# Designing a nanobody against a Chromatiaceae HPt domain

The target is an HPt domain-containing protein from Chromatiaceae.

Target sequence: MTTADIKAIHDPDLALARAGGRADVRDGTLIGLLDLLDDPTRGGLLLDVDRYSRETAVCREAAHRAVGVARQAATPQLEALLVALEEALAAGDLAAAARWGQRLPAAVEAVCTVLGGNGSSGQMSD

Starting nanobody, numbered sequentially along its chain: EVQLLESGGGEVQPGGSLRLSCAASGFTLSRNIMSWYRQAPGKQREWVSTIEPSGSISYAESVKGRFTISRDNAKNTLYLQMSSLRAEDTAVYYCATFFEPPGVLDLLKDNVYWGQGTLVTVKP

Predicted structure:
């Protein structure tokens, strides 16, 4: 992947700017995003597309909250997927919601991969 | 190539039934999210029903209890059994499939394929 491709997944300079220049806030926001999406009682339910038809309003609210956190963490690809998911849920288009939602695990994994590379040796993220 | 061919539309009286078919070629229907949409004259296209590869099924509230989605893997065909039809069900019905993107850089691409549609007319 190119540098531009990596920044589409997570842009650490933009994340730092959004954290007011504080690396601890930047890093905490990204970890908080991943924790949110790992917790099935909060954002993690979004990774189970079968719940969208049974719990549409709950899933829409969870997607809305996750958009805000993904934006603050400067994860543009994950943010855009969550926006598309939220919009599909709001429109009642459960086929579109499932289509976007089934891509969330791959997008989260991509962020984790970039974070692992950013966190090694303490270069940019430390 | 990827093709979706809908059939089974026609005119029907209120309360009647129709079975729509969507013959798929160029891909394995059971490995993909398969959906029905409909578009009434002068209205935006709306979602009707979905069957996922897992077999999980969902319906729009307006059709629950009246429409049944199913598939036949041997024939690579999607079905929509419609019953208790009403005038407001008059529309062109489309089947659609959604493919997995080829890689992580393509997660935002919209990989949707549509059939040409079949007209269902429920007489007033």
């Amino acid at each position: 992947m190119t540098t531009a491709d990596i920044k589409a997944i997570h842009d650490p300079d933009l994340a730092l700017a959004r954290a007011g220049g504080r690396a601890d806030v930047r890093d905490g926001t990204l970890i908080g995003l991943l924790d949110l999406l790992d917790d099935p009682t909060r954002g993690g339910l979004l990774l189970d597309v079968d719940r969208y038809s049974r719990e549409t309003a709950v899933c829409r609210e969870a997607a809305h909250r996750a958009v805000g956190v993904a934006r603050q963490a400067a994860t543009p690809q994950l943010e855009a997927l969550l926006v598309a998911l939220e919009e599909a849920l709001a429109a009642g288009d459960l086929a579109a919601a499932a289509r976007w939602g089934q891509r969330l695990p791959a997008a989260v994994e991509a962020v984790c991969t970039v974070l692992g590379g950013n966190g090694s040796s303490g270069q940019m993220s430390d | 190539e990827v093709q979706l061919l809908e059939s089974g539309g026609g005119e029907v009286q209120p309360g009647g039934s129709l079975r729509l078919s969507c013959a798929a070629s160029g891909f394995t229907l059971s490995r993909n999210i398969m959906s029905w949409y409909r578009q009434a004259p002068g209205k935006q296209r709306e979602w009707v029903s979905t069957i996922e590869p897992s077999g999980s099924i969902s319906y729009a509230e307006s059709v629950k209890g009246r429409f049944t989605i199913s598939r036949d893997n041997a024939k690579n065909t999607l079905y929509l059994q419609m019953s208790s039809l009403r005038a407001e069900d008059t529309a062109v019905y489309y089947c659609a499939t959604f493919f997995e993107p080829p890689g992580v850089l393509d997660l935002l691409k919209d990989n949707v394929y549509w059939g040409q549609g079949t007209l269902v007319t429920v007489k007033p």

All structures and effects here come from computing and comparing predicted interfaces; none is measured.

## The CDR loops

The first mutant, L105R in CDR3, is predicted to impair binding. Neither it nor the starting nanobody docks reliably, so contacts cannot explain the difference. The starting design remains the parent sequence, the best so far and the basis for the next mutant.

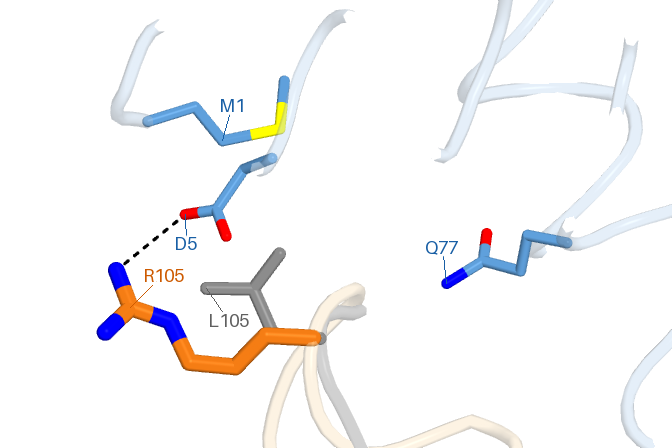
L105R near target Met1, Asp5 and Gln77, with the old side chain gray, the new one orange and target residues blue. In every panel, a dashed line is a polar contact in that particular model; some don't hold up in repeat predictions, and the text doesn't count them.

Combining S56R in CDR2 with V104K and N111D in CDR3 is also predicted to impair binding. Three neutral side chains become charged, and the nanobody's placement stays uncertain.

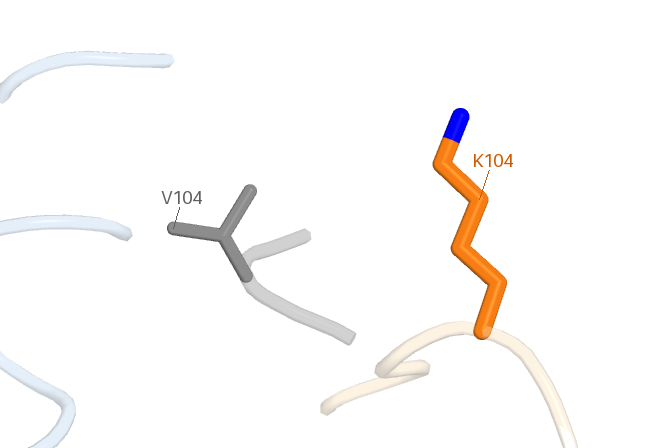
V104K, with the old binder laid onto the new pose and no target residue close enough to draw.

Predicted binding suffers again with I33Q in CDR1 plus L108W and K109Q in CDR3. There is still no dependable interface, and no single substitution can be blamed.

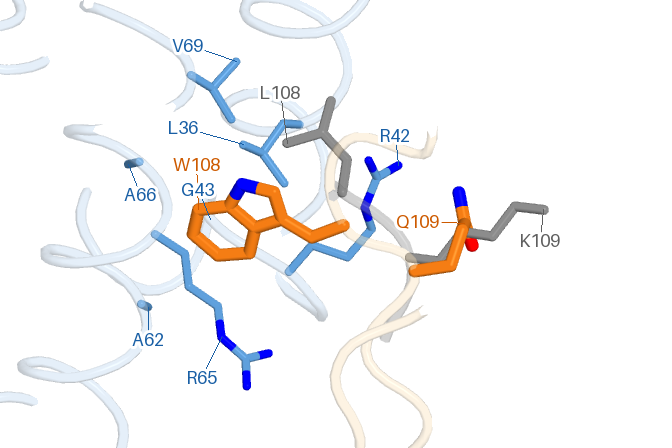
L108W and K109Q, with the old binder laid onto the new pose, near target Leu36, Arg42, Arg65 and Val69.

D110E, which lengthens an acidic CDR3 side chain by one methylene group, is predicted to impair binding. With both structures uncertain, the cause is unknown.

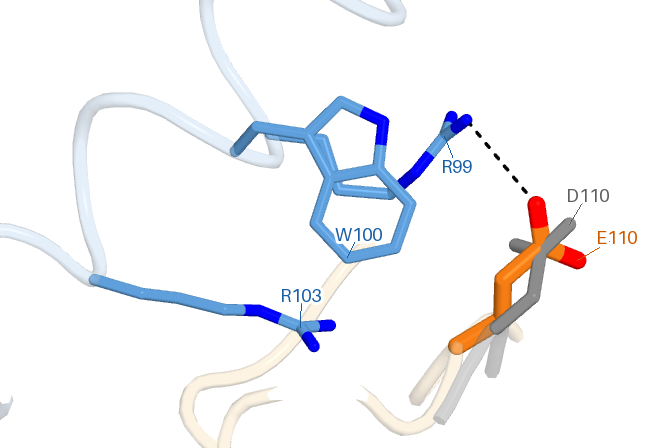
D110E near target Arg99, Trp100 and Arg103.

## The base of CDR3 and its neighbouring loops

F98D, at the start of CDR3, is predicted to improve binding. The nanobody now takes up a well-defined position, with its Asp98 resting against target Arg99, hydrogen bonding to Gln102 and forming a salt bridge with Arg103. A carboxylate probably suits this positively charged helix face better than a phenyl ring does. F98D enters the parent sequence.

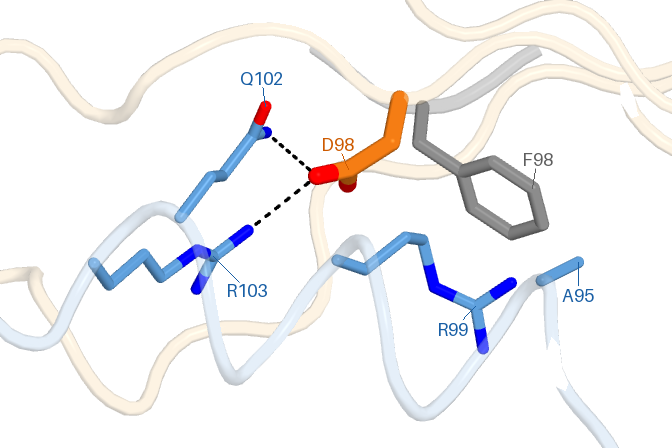
F98D near target Ala95, Arg99, Gln102 and Arg103.

The next mutant alters all three loops, with I33P, S58T and V104L, and is predicted to impair binding. In the parent sequence, Ile33 lies against target Ala98 and Gln102, while Ser58 grazes target Ser53 and Leu94. Binder Val104 meets target Ala110 and makes a backbone hydrogen bond to Gln77. The mutant no longer docks convincingly. Proline may distort CDR1, but its effect cannot be separated from the others.

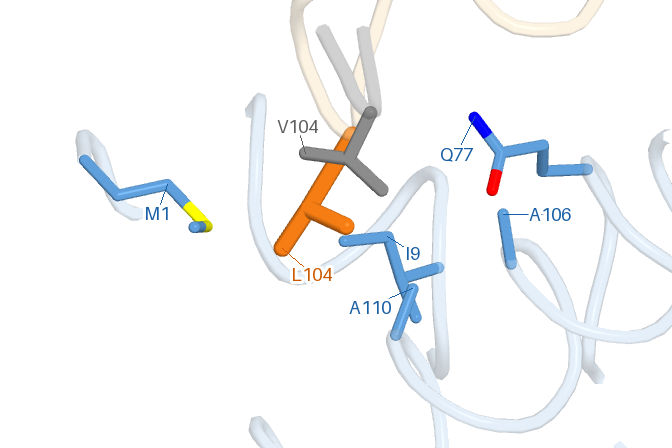
V104L near target Gln77, Ala106 and Ala110.

Together, E52L in CDR2 and D98E and K109N in CDR3 are predicted to improve binding greatly. Binder Glu52 holds a negative charge close to target Asp50, whereas Leu52 fits against Val49 and Asp50, plausibly replacing repulsion with packing. Glu98 gives up the hydrogen bond to target Gln102 but forms salt bridges with both Arg99 and Arg103. Asn109 keeps lysine's backbone hydrogen bond to target Arg103.

Elsewhere, binder Tyr37, Trp47 and Thr50 gain contacts with target Asp93, Gly92 and Ala95, respectively. This mutant alone cannot apportion the credit, and all three substitutions are carried forward.

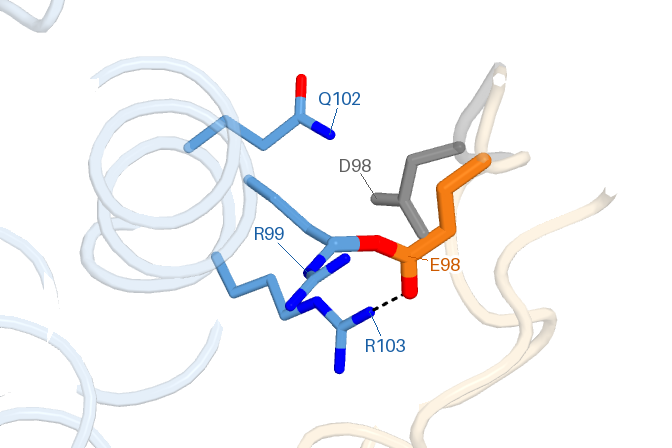
D98E near target Arg99, Gln102 and Arg103.

E98Q alone is predicted to impair binding severely. Glutamine is about the size of glutamate but cannot form its salt bridges with target Arg99 and Arg103, and the docking becomes unreliable. This is the clearest evidence that negative charge matters here.

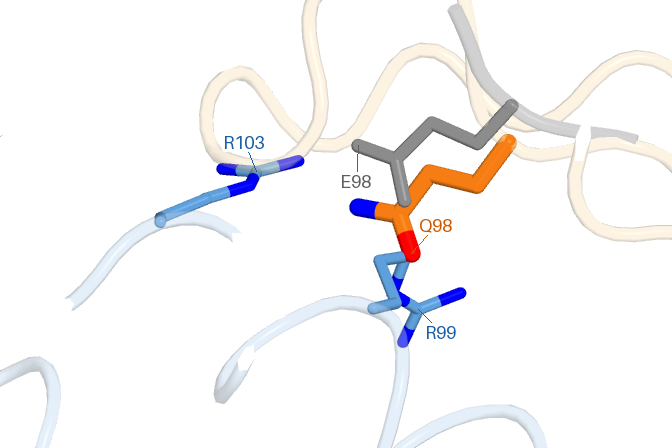
E98Q, laid onto the earlier design's pose, near target Arg99 and Arg103.

## CDR2 and the CDR3 stem

A mutant carrying S54K in CDR2 with E98Y and E100S in CDR3 is predicted to impair binding. Lys54 touches target Asp50 but lacks serine's hydrogen bond to it. Tyr98 lies against target Ala95 and Arg99 without salt bridges, and Ser100, like the glutamate it replaces, only brushes target Gln102. Binder Ser56 gains contact with Asp50, while Tyr37 loses its hold on target Asp93 and Ala95. The new packing apparently does not make up for the lost interactions.

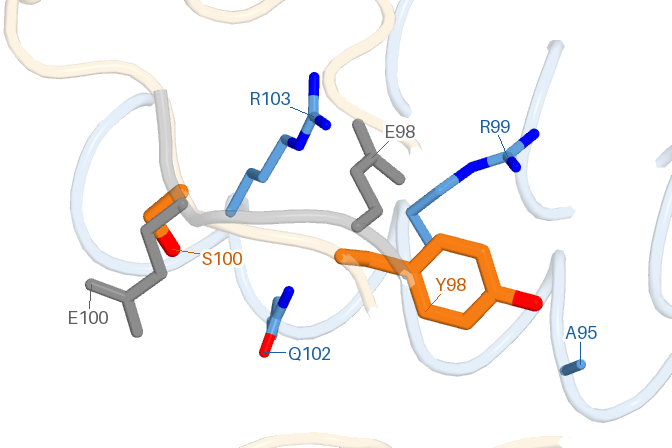
E98Y and E100S near target Ala95, Arg99, Gln102 and Arg103.

With S54Y, the prediction is sharply impaired binding. Ser54 hydrogen bonds to target Asp50, but the tyrosine mutant finds no settled position. Both side chains carry a hydroxyl, so the ring's bulk and reach are the likely problem.

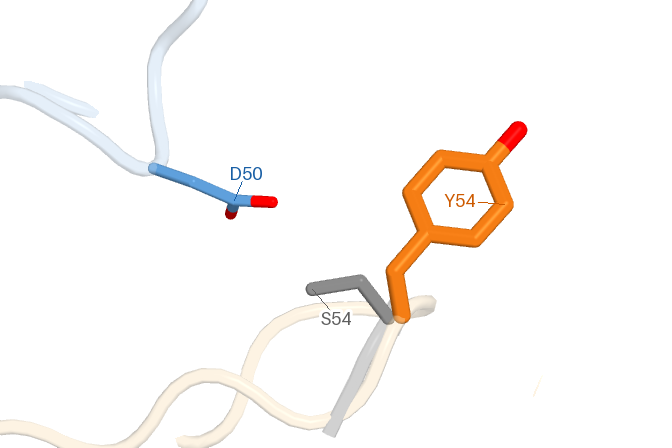
S54Y near target Asp50.

S56Y, E98M and E100H are jointly predicted to impair binding greatly. Binder Ser56 and Glu100 make only glancing contact with target Asp50 and Gln102, whereas Glu98 pairs with both arginines. The mutant cannot be placed reliably. Losing the charge at 98 is a reasonable explanation, although the two new rings may contribute.

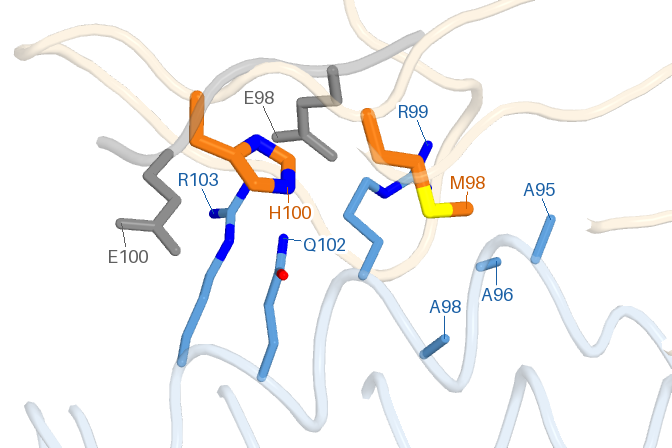
E98M and E100H, laid onto the earlier design's pose, near target Arg99, Gln102 and Arg103.

The CDR3 combination E98N, E100Q and V112Y is likewise predicted to impair binding heavily. It removes two acids near the basic helix and enlarges a side chain that rests on target Arg99, leaving no trustworthy complex. The outcome agrees with E98Q, though it isolates none of the three substitutions.

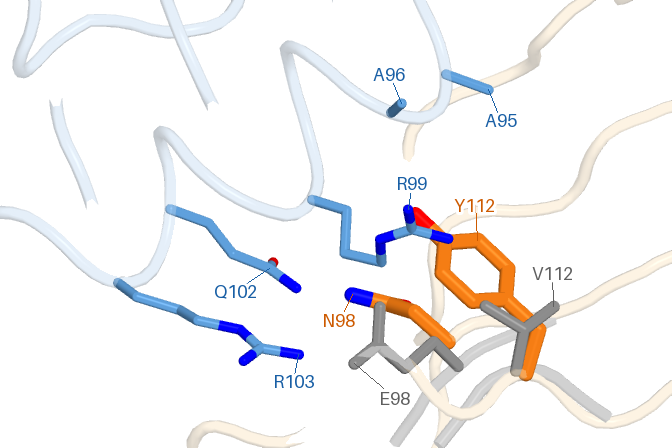
E98N and V112Y, laid onto the earlier design's pose, near target Ala96, Arg99, Gln102 and Arg103.

E98D, a return to the shorter acid, is predicted to improve binding and joins the parent sequence. Asp98 stays against target Arg99 and recovers the hydrogen bond to Gln102, but glutamate's salt bridges disappear. Binder Trp47 also loses contact with target Gly92 and Ala95, as does Pro101 with target Arg103, so the contacts do not readily explain the gain. The result does suggest that the earlier large improvement comes from E52L, K109N or both.

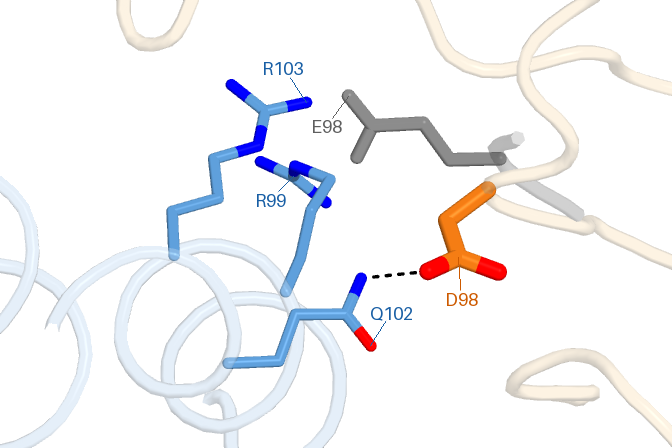
E98D near target Arg99, Gln102 and Arg103.

In CDR2, S58G is predicted to impair binding strongly. Ser58 merely skims target Ser53 and Leu94, and Gly58 still skims Leu94. So small a change in contacts does not account for the loss; glycine may instead loosen the binder's backbone.

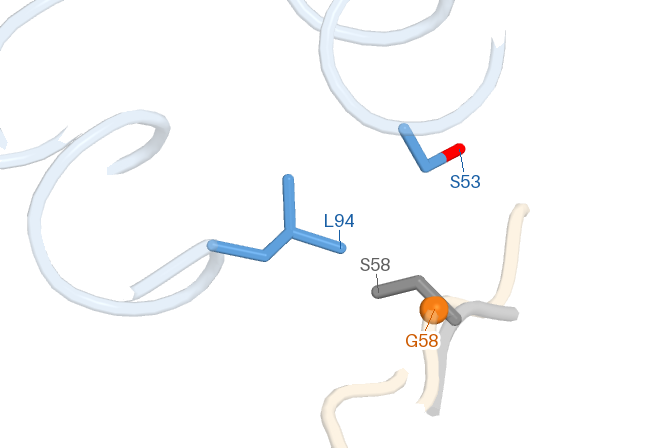
S58G near target Ser53 and Leu94.

## The end of CDR3 and CDR1

V112Q, late in CDR3, is predicted to leave binding essentially unchanged. Val112 sits against target Arg99, which Gln112 hardly reaches. Binder Ile33 and Trp47 gain contacts with target Gln102 and Ala95, and Asp98 gains a salt bridge to Arg99, but binder Tyr37 parts from target Asp93 and Ala95. These shifts may cancel out. The parent sequence keeps valine.

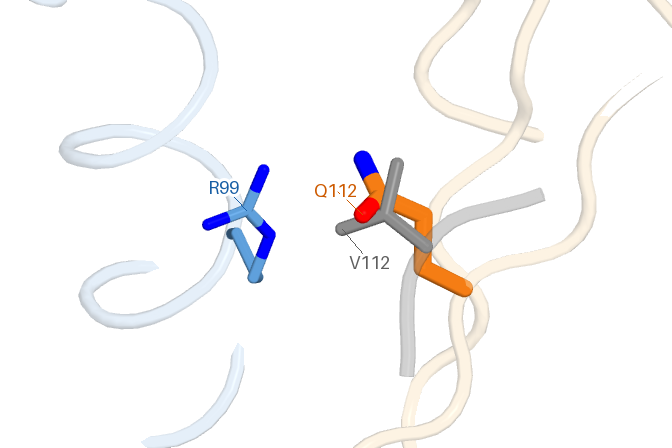
V112Q near target Arg99.

The CDR1 substitution I33T is predicted to impair binding greatly. Ile33 covers target Ala98 and Arg99, whereas the smaller, polar Thr33 hydrogen bonds to target Gln102. Meanwhile, binder Asp98 loses its own bond to Gln102, and Trp47 loses contact with target Asp93. The new hydrogen bond seems a poor exchange for nonpolar packing, especially if it displaces an existing bond.

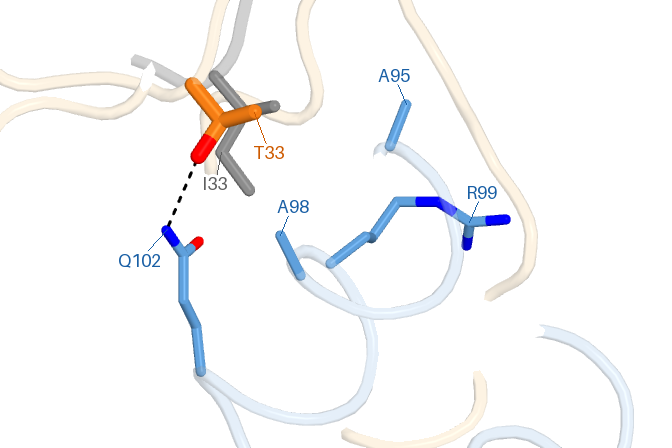
I33T near target Ala95, Ala98, Arg99 and Gln102.

D110Y in CDR3 is predicted to impair binding. Asp110 forms a salt bridge with target Arg99 and touches Trp100; Tyr110 spreads across Arg99, Trp100 and Arg103 but has no charge to pair. Binder Ser56 gains packing and a hydrogen bond with target Asp50, while Tyr37 loses contact with target Ala95. Beside these arginines, charge appears to be worth more than broader contact.

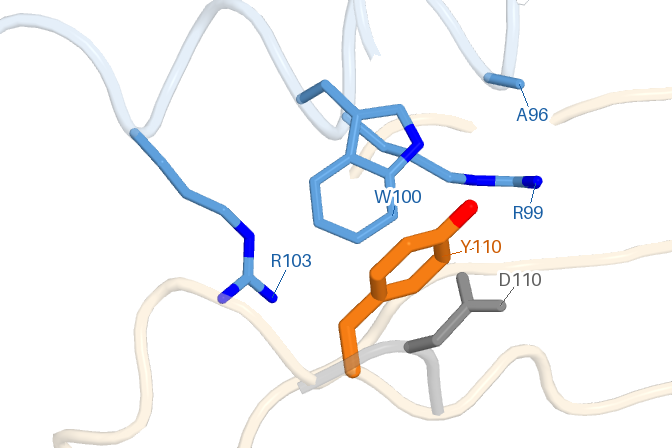
D110Y near target Ala96, Arg99, Trp100 and Arg103.

## The whole interface

The best design carries E52L, F98D and K109N. It has a confidently modelled interface and is predicted to bind far better than the starting nanobody.

Final sequence: EVQLLESGGGEVQPGGSLRLSCAASGFTLSRNIMSWYRQAPGKQREWVSTILPSGSISYAESVKGRFTISRDNAKNTLYLQMSSLRAEDTAVYYCATDFEPPGVLDLLNDNVYWGQGTLVTVKP

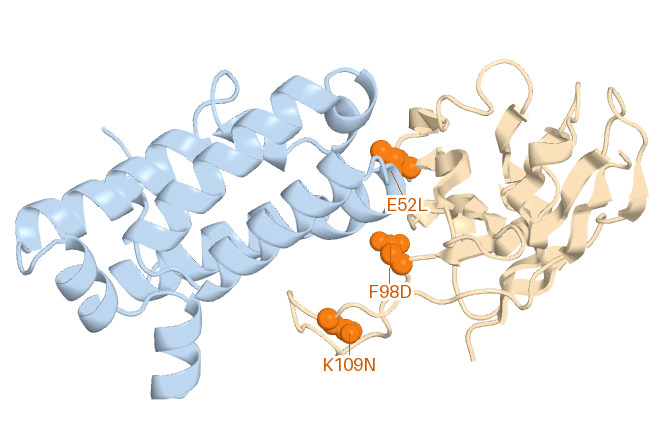
The final complex, with the target pale blue, the binder pale orange and side chains that differ from the start as orange spheres.

Above all, the predictions favor acidic side chains facing the target helix that bears Arg99 and Arg103. Binder position 98 does best with an acid, and aspartate outperforms glutamate in the direct comparison. Binder Asp110 and Glu100 pair with Arg99 and Arg103, respectively, although position 100 is never varied alone.

Around this charged centre, they favor nonpolar Ile33 against target Ala98 and Arg99, and a small hydrogen-bonding Ser54 beside target Asp50. Leu52, against target Val49 and Asp50, and Asn109, with its backbone bond to target Arg103, are supported only as a pair. Binder Tyr37, Trp47 and Thr50 cover target Asp93 to Ala95, while binder Leu107 and Leu108 meet target Gln77, Ala80, Leu81, Ala106 and Ala107.

The predictions argue against neutralizing position 98, putting tyrosine at 54 or 110, shrinking Ile33 to threonine or replacing Ser58 with glycine. An acid facing target Asp50 is probably also best avoided.